# Nanobody variants against an Hpt domain-containing protein

The target was an Hpt domain-containing protein from Eubacteriales: MDQDVFLQQLAKAGVNTEQAIGRFMGNTALFLRFMQRLPEALRFAEIRKALGEQDDENFYMLVHTLKGTAANLAAEELAECAQAILVEYRTSGFKHMHKLDSLLRETELESERLSKVLRNLDGVAENG

Starting nanobody, numbered sequentially along the chain: EVQLVESGGGLVQAGGSLRLSCVASGIISRRPIMAWYRQPPGNERDWVATILRRGTVNADSVKGRFTVSRDNAKNTLYLQMNSLEPEDTATYYCWDTRREIWGQGTLVTVSS

The predicted pose of the binder on its target:
Amino acid sequence: MDQDVFLQQLAKAGVNTEQAIGRFMGNTALFLRFMQRLPEALRFAEIRKALGEQDDENFYMLVHTLKGTAANLAAEELAECAQAILVEYRTSGFKHMHKLDSLLRETELESERLSKVLRNLDGVAENG
Amino acid sequence: EVQLVESGGGLVQAGGSLRLSCVASGIISRRPIMAWYRQPPGNERDWVATILRRGTVNADSVKGRFTVSRDNAKNTLYLQMNSLEPEDTATYYCWDTRREIWGQGTLVTVSS
């Protein structure tokens, strides 16, 4: 796989690749291994369950973890979406459920955009 | 320093329309998640509508009557309010979700 092409596609999907590689001490291969597993680490099903149950303990923790995971990999658009959920929750709790649902849907869409890039490169470059 | 300045409020008869503007100055994200809130006299602020990166979401009380939009070139958020009712009387505030800052507010009074 041509790493430069992959990095360009990640940048188009909202990842700050220069910052990410710097955080991995220049180890681009390690960064890419973590990035490829990012979608499985986001736990959207658990976040949705916690939202539907209005579970104060788990909802905040799960979204905060999602934001932190995205930020560590410099997936800035995804982290920004998660931050919007955290700000709304901190300000209003579960008062505006329709708003929280829409913010979570926005976050899921950003994750799907990134996942689409990751799946395309997985299927071409590194099967298995 | 980032500031939000609302305008367009005023007195209108029930059934009428108004368009509010919120101009953002300073450093603004390219597609910020922003919202309109309102505070009826003697009550707490209530959420009205939010503009997302790929759409909008409205509170049930204003669904079908209010439309939020933005002009990114002008850093301006709009609230088009149609079919106004006396219950819509409030000070309307612009809110930047990421920066957690409020505008100064613009008063809308709807008379019967």
């Amino acid at each position: 796989m041509d790493q430069d092409v992959f990095l360009q596609q990640l940048a188009k999907a909202g990842v700050n690749t220069e910052q990410a590689i710097g955080r991995f001490m220049g180890n681009t291969a390690l960064f890419l291994r973590f990035m490829q597993r990012l979608p499985e680490a986001l736990r959207f099903a658990e976040i949705r369950k916690a939202l539907g149950e209005q579970d104060d303990e788990n909802f905040y923790m799960l979204v905060h973890t999602l934001k932190g995971t995205a930020a560590n990999l410099a997936a800035e658009e995804l982290a920004e979406c998660a931050q919007a959920i955290l700000v709304e929750y901190r300000t209003s709790g579960f008062k505006h459920m329709h708003k929280l649902d829409s913010l979570l849907r926005e976050t899921e869409l950003e994750s799907e955009r990134l996942s689409k890039v990751l799946r395309n490169l997985d299927g071409v470059a590194e099967n298995g | 320093e980032v500031q939000l300045v609302e305008s367009g409020g005023g007195l209108v008869q029930a059934g009428g329309s108004l368009r509010l503007s919120c101009v953002a100055s300073g450093i603004i994200s390219r597609r910020p998640i922003m919202a309109w809130y309102r505070q009826p006299p003697g009550n707490e602020r209530d959420w009205v509508a939010t503009i997302l990166r790929r759409g909008t979401v409205n509170a049930d009380s204003v669904k079908g009557r209010f439309t939020v939009s933005r002009d990114n070139a002008k850093n301006t958020l709009y609230l088009q309010m149609n079919s106004l009712e006396p219950e819509d009387t409030a000070t309307y505030y612009c809110w930047d979700t990421r920066r957690e800052i409020w505008g100064q507010g613009t008063l809308v009074t709807v008379s019967s």

All structures and outcomes described here were computed, and none was measured experimentally.

## T97Y

Binder T97, in CDR3, lay against target A84 and V87. In the T97Y variant, predicted recognition of the target was improved over the starting design, and it became the running best. Tyrosine kept both contacts and added hydrogen bonds to target E88 and K99. Its ring probably covered the nonpolar helix surface while carrying the hydroxyl to polar groups beyond the reach of threonine.

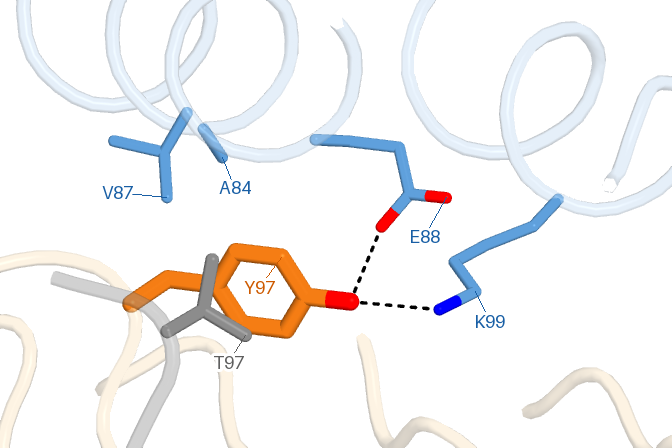
T97Y beside target A84, V87, E88 and K99, with the old side chain in gray, the new one in orange and target residues in blue. Throughout, dashed lines are the polar contacts of just the one model drawn; some don't hold up in repeat predictions, and the text doesn't count them.

## R30D

Binder R30, in CDR1, formed a salt bridge with target E77 and sat near the like charge of target R113. Given R30D, the model expected diminished binding, and the mutation was dropped. The variant could not be placed reliably on the target. A carboxylate may have been unwelcome beside this acidic patch.

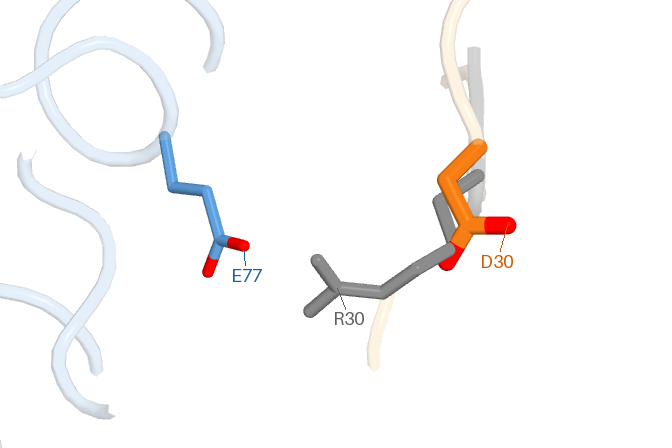
R30D with target E77.

## T50W

Binder T50, in CDR2, only grazed target K99. Benchmarked against the running best, the T50W variant ranked far lower for predicted binding and was discarded. No dependable binding mode emerged, possibly because the indole needed more room than the site offered.

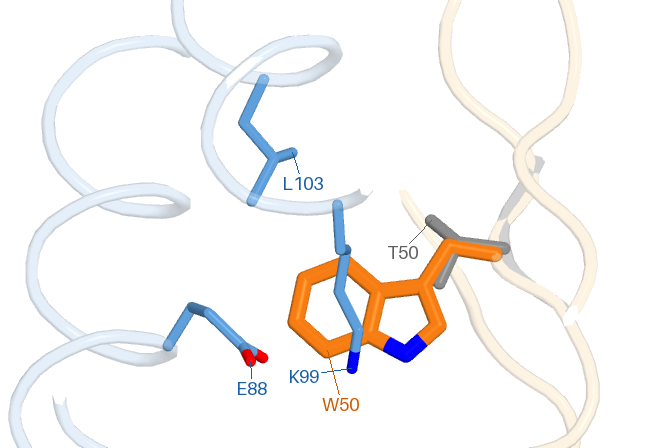
T50W superposed on the earlier design's pose, with target E88, K99 and L103.

## Y97W

Binder Y97 rested on target A84 and V87 and hydrogen-bonded to E88 and K99. Predicted recognition by the Y97W variant was far poorer than in the running best, so tyrosine stayed. The modelled complex was uncertain. Tryptophan is wider and lacks the hydroxyl, suggesting that aromatic character alone was insufficient.

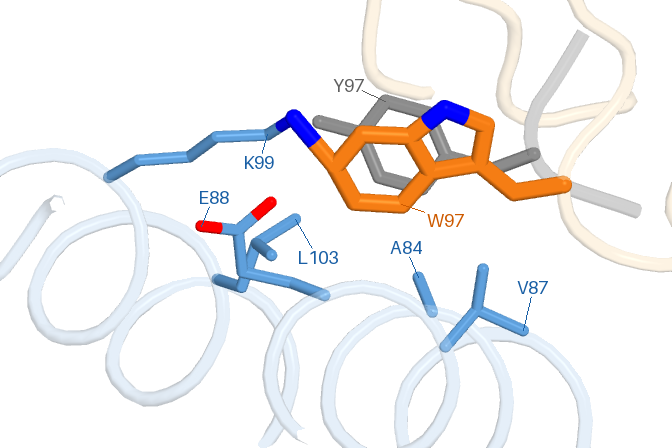
Y97W with target A84, V87, E88, K99 and L103.

## T50S/Y97W

This variant combined mutations at binder T50, in marginal contact with target K99, and Y97, which engaged target A84, V87, E88 and K99. Given T50S/Y97W, the model expected greatly diminished binding, and neither mutation was kept. The binding mode was again unresolved. The smaller serine did not rescue Y97W, and its own effect could not be separated.

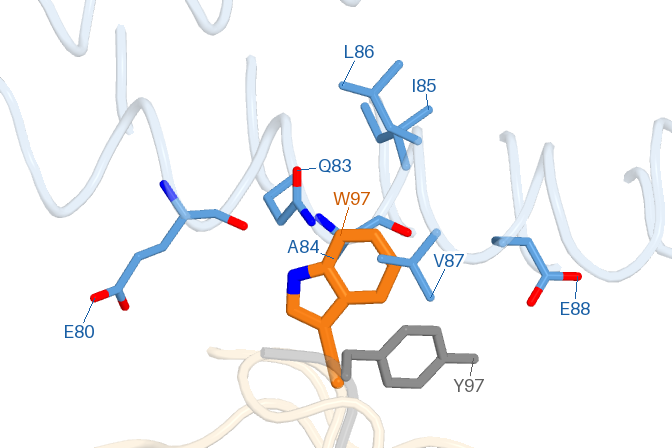
Y97W from the double variant superposed on the earlier design's pose, with target E80 and Q83 through E88.

## L52M/R54F

In CDR2, binder L52 lay against target S102, L103 and E106. Binder R54 contacted target E106 and L109, made a backbone hydrogen bond to E106 and salt bridges to E106 and E110, and sat near the positive R113. The L52M/R54F variant ranked far higher for predicted binding and became the running best.

M52 retained the leucine's contacts. F54 kept the backbone hydrogen bond and lay across target E106, L109 and E110, while binder R53 exchanged its salt bridge to target E80 for one to E110 and came near R113. The ring may have suited L109 and the aliphatic parts of the glutamates, and the flexible methionine may have fitted more closely. Neither mutation was tested alone, so the credit belonged to the pair.

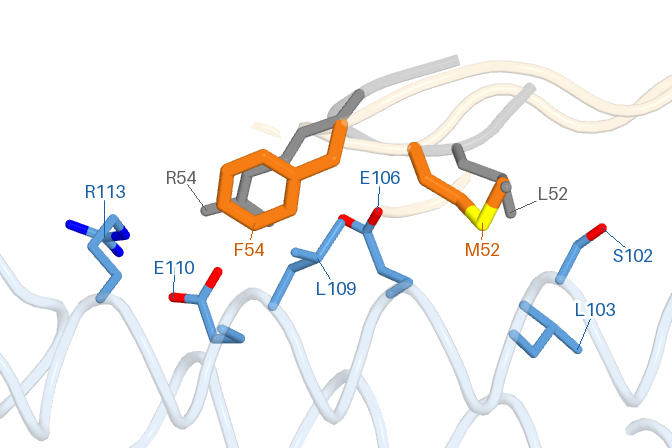
L52M/R54F with target S102, L103, E106, L109, E110 and R113.

## V57D

Binder V57, in CDR2, leaned on target H98 and S102. In the V57D variant, predicted recognition was far poorer than in the running best, and valine was retained. Aspartate hydrogen-bonded to target S102 but lost H98. Binder S29 and the I33 backbone gained hydrogen bonds to target E80, and I33 left target L103. The new bonds probably did not repay the cost of placing a polar group at a nonpolar contact.

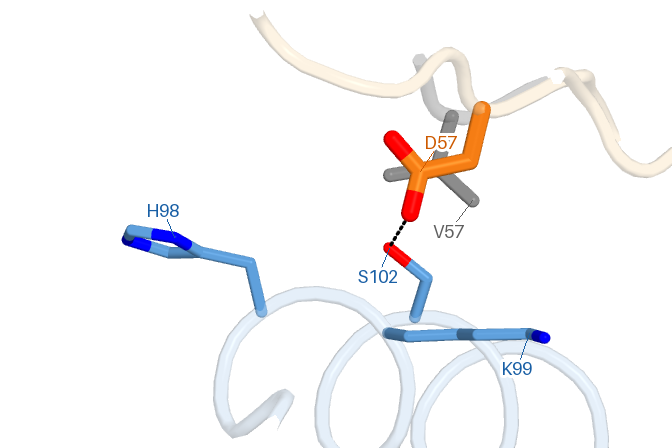
V57D with target H98, K99 and S102.

## N58Y

Binder N58, in CDR2, had no consistent contact with the target. Given N58Y, the model expected diminished binding, and the mutation was set aside. Tyrosine merely brushed target H98, while binder I33 traded its contact with target L103 for a backbone hydrogen bond to E80. These small shifts did not clearly explain the decline.

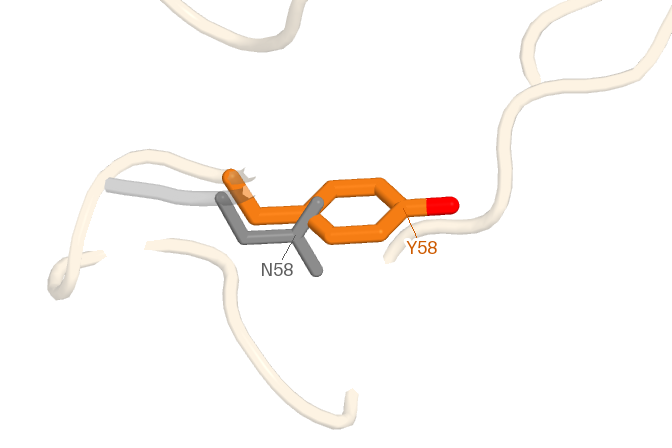
N58Y, with no target residue near enough to be drawn.

## M52W

Binder M52 contacted target S102, L103 and E106. Benchmarked against the running best, the M52W variant ranked far lower for predicted binding and was not pursued. Its position on the target was uncertain. A site that accepted leucine and methionine was probably too tight for a rigid double ring.

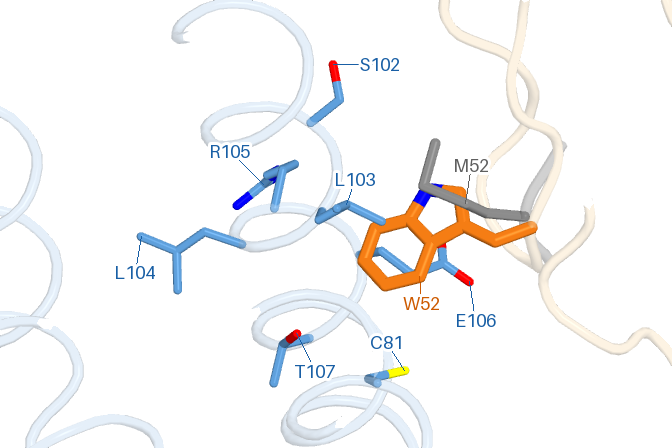
M52W superposed on the earlier design's pose, with target C81 and S102 through T107.

## N58Y/E100Q

Binder N58 lacked a regular partner, whereas E100, in CDR3, touched target V87, hydrogen-bonded to Q83 and formed a salt bridge with R90. Predicted recognition by the N58Y/E100Q variant was poorer than in the running best, and both mutations were dropped. Y58 made no lasting contact, and Q100 kept only V87. Binder R53 gained contact with target R113, and I33 lost target L103. Removing the salt bridge may have contributed, but N58Y had already scored lower alone.

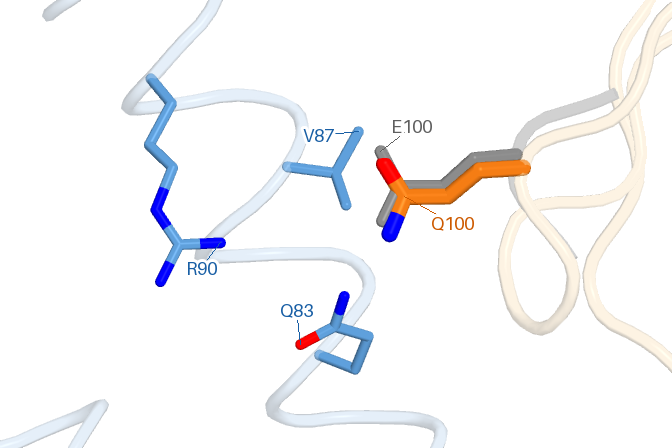
E100Q with target Q83, V87 and R90.

## Y97V

In the running best, binder Y97 covered target A84 and V87 and hydrogen-bonded to K99. Given Y97V, the model expected greatly diminished binding, so tyrosine remained. No reliable complex was obtained. Valine has neither the reach nor the hydroxyl of tyrosine, and the series at this position suggested that both shape and hydrogen bonding mattered.

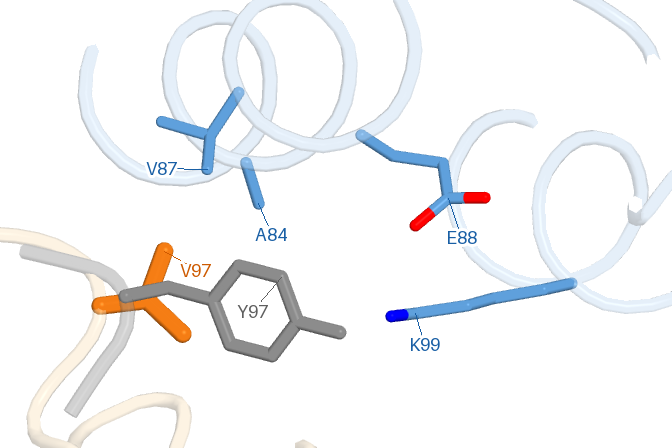
Y97V with target A84, V87, E88 and K99.

## V57H

Binder V57 sat against target H98 and S102. The V57H variant ranked far below the running best for predicted binding and was discarded. The model did not settle on a binding mode. The larger, more polar imidazole was probably a poor match for this close contact.

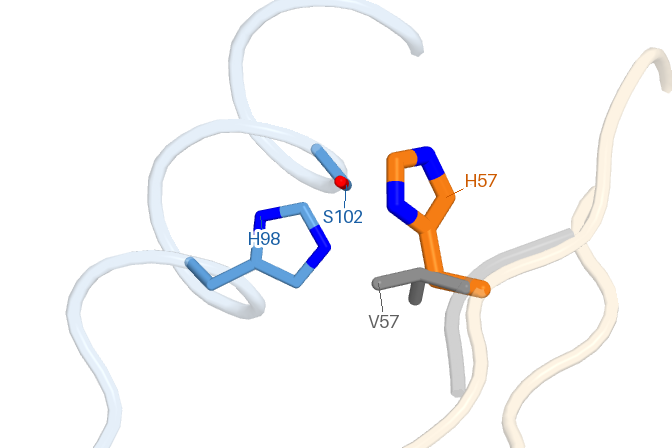
V57H superposed on the earlier design's pose, with target H98 and S102.

## V57F

The same binder valine, next to target H98 and S102, was replaced with phenylalanine. In the V57F variant, predicted recognition was far poorer than in the running best, which was unchanged. The complex was again poorly defined. Because phenylalanine is nonpolar, the result implied that size or shape mattered as well as polarity.

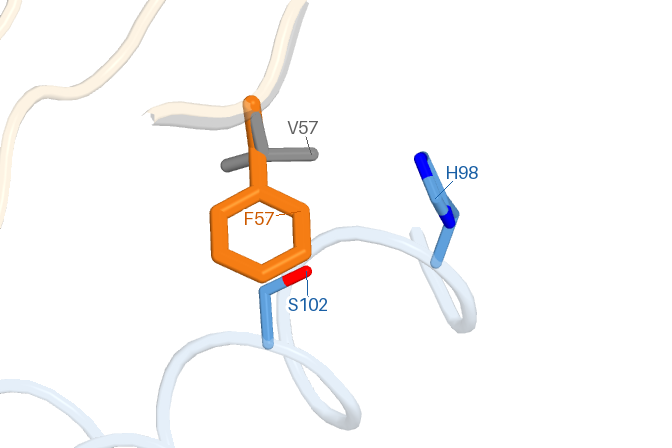
V57F superposed on the earlier design's pose, with target H98 and S102.

## R30L

Binder R30 now lay against target E76 and formed a salt bridge with it. Given R30L, the model expected improved binding, and the variant became the running best. Leucine made no persistent target contact, but neighboring binder R31 gained a salt bridge to target E80. Binder I33 lost target L103, and F54 lost target E110.

The benefit was probably indirect, with CDR1 settling so that R31 could pair with E80. The arginine at position 30 thus appeared dispensable, and the earlier R30D result more likely reflected the added negative charge.

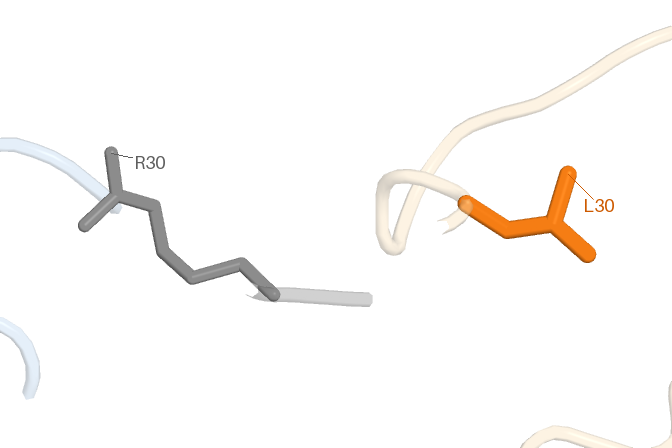
R30L, with the earlier binder superposed on the variant's pose and no target residue near enough to be drawn.

## F54Y

Binder F54 lay on target E106 and L109, with a backbone hydrogen bond to E106. Benchmarked against the running best, the F54Y variant ranked about equally for predicted binding, and phenylalanine was kept. Tyrosine preserved those contacts and added hydrogen bonds to target E110 and R113. These bonds may have done little more than replace bonds to water.

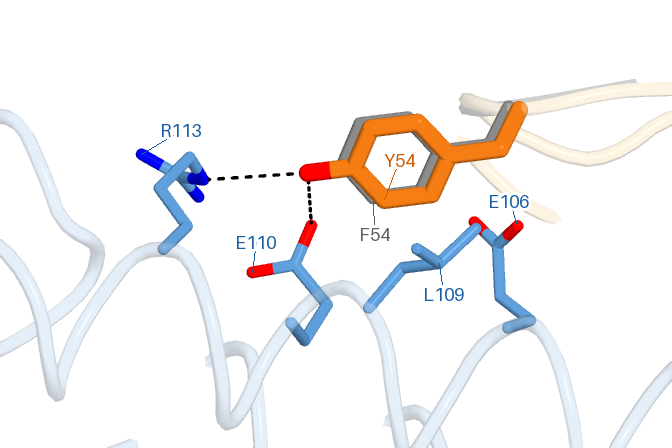
F54Y with target E106, L109, E110 and R113.

## R31N/V57T

Binder R31 contacted target E80 and formed a salt bridge with it, while binder V57 now rested on target K99 and S102. Predicted recognition by the R31N/V57T variant was far poorer than in the running best, and neither mutation was adopted. No trustworthy placement was found. Loss of the R31 charge, the added hydroxyl at position 57, or both could have been responsible.

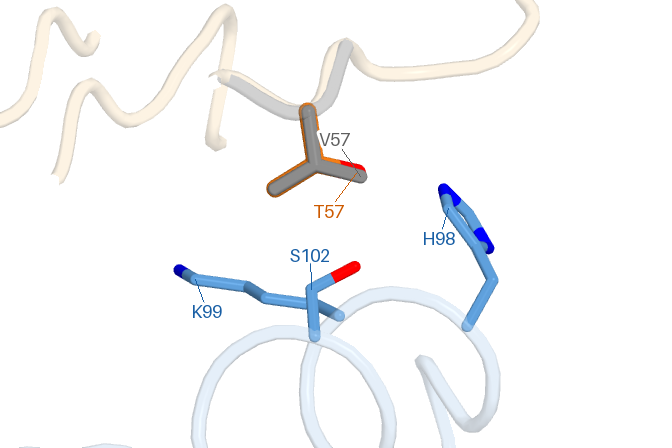
V57T with target H98, K99 and S102.

## W95V/E100V

In CDR3, binder W95 skimmed target V87, and E100 lay against the same residue. Given W95V/E100V, the model expected diminished binding, and the pair was dropped. V95 had no stable target contact, and V100 only grazed target Q83. Binder R98 lost its salt bridge to target E80, and binder D96 came near that like charge. The mutations may together have rearranged the loop into a poorer charge match.

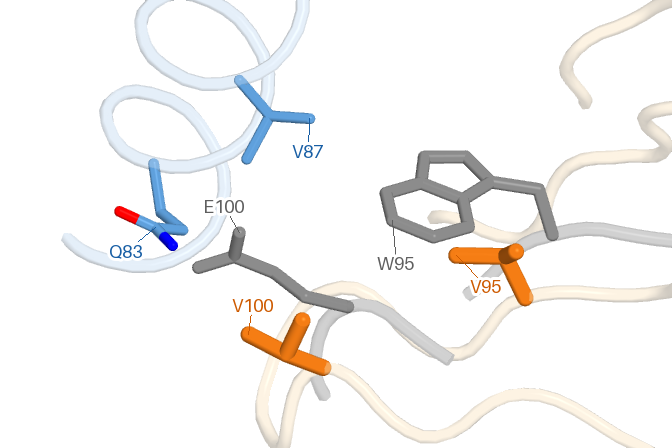
W95V/E100V with target Q83 and V87.

## V57Q

Binder V57 contacted target K99 and S102. Benchmarked against the running best, the V57Q variant ranked far lower for predicted binding and was not kept. Glutamine lay against target H98 and S102 and hydrogen-bonded to S102. As with aspartate, that bond apparently could not substitute for a compact nonpolar side chain.

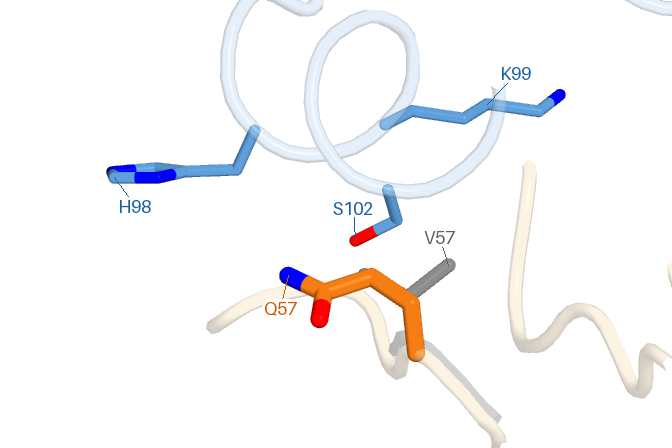
V57Q with target H98, K99 and S102.

## T50R

Binder T50 made only slight contact with target K99. In the T50R variant, predicted recognition was far poorer than in the running best, and threonine stayed. The binding mode was undetermined. Together with T50W, this suggested limited space, perhaps compounded here by repulsion from target K99.

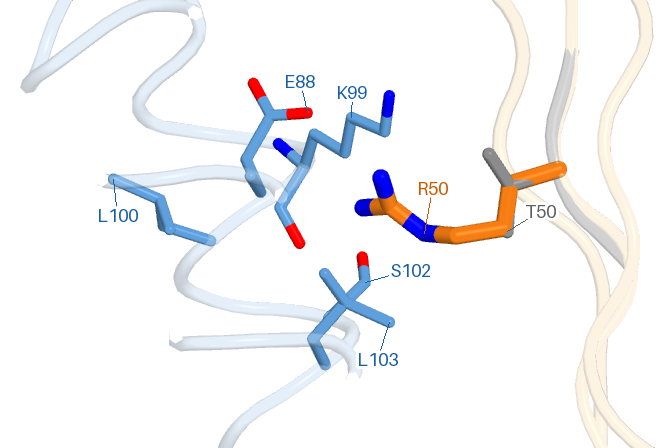
T50R superposed on the earlier design's pose, with target E88, K99, L100, S102 and L103.

## Final design

The best design overall carried R30L/L52M/R54F/T97Y. It ranked far above the starting nanobody for predicted binding, and its interface was modelled with confidence.

Final sequence: EVQLVESGGGLVQAGGSLRLSCVASGIISLRPIMAWYRQPPGNERDWVATIMRFGTVNADSVKGRFTVSRDNAKNTLYLQMNSLEPEDTATYYCWDYRREIWGQGTLVTVSS

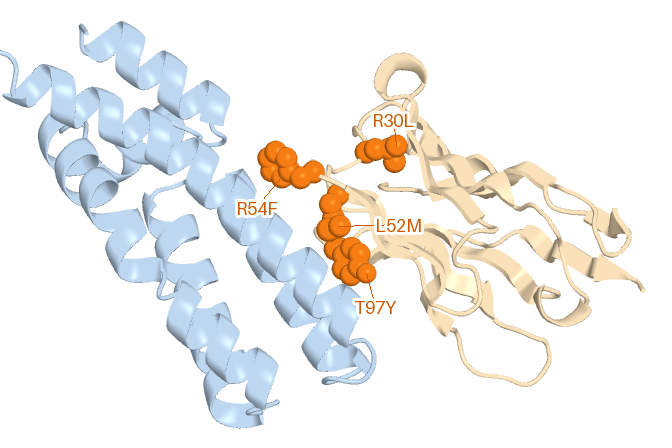
The final complex, with the target in pale blue, the binder in pale orange and side chains that differ from the start as orange spheres.

## What the target wants from a binder

The predictions favored tyrosine at binder position 97, covering target A84 and V87 and hydrogen-bonding to K99. Framework Y37 also hydrogen-bonded to target K99, and W47 lay against target H96 and K99. In CDR2, the preferred combination was methionine at 52, against target S102, L103 and E106, with phenylalanine or tyrosine at 54, over target E106 and L109. Position 57 favored valine, compact and nonpolar, beside target K99 and S102.

Binder arginines met the acidic surface: R31 and R98 paired with target E80, and R53 with target E77 and E110. Binder I33 contacted target C81 and A84, and E100 touched target V87. Position 30 needed no direct contact and favored leucine over either charge tested.

The predictions argued against large side chains at binder position 50, tryptophan at 52, tryptophan or valine at 97, polar or aromatic residues at 57, tyrosine at 58 and aspartate at 30. Extra hydrogen bonds at 54 or 57 brought no predicted gain, which suggested that fit mattered more there than additional polar contacts.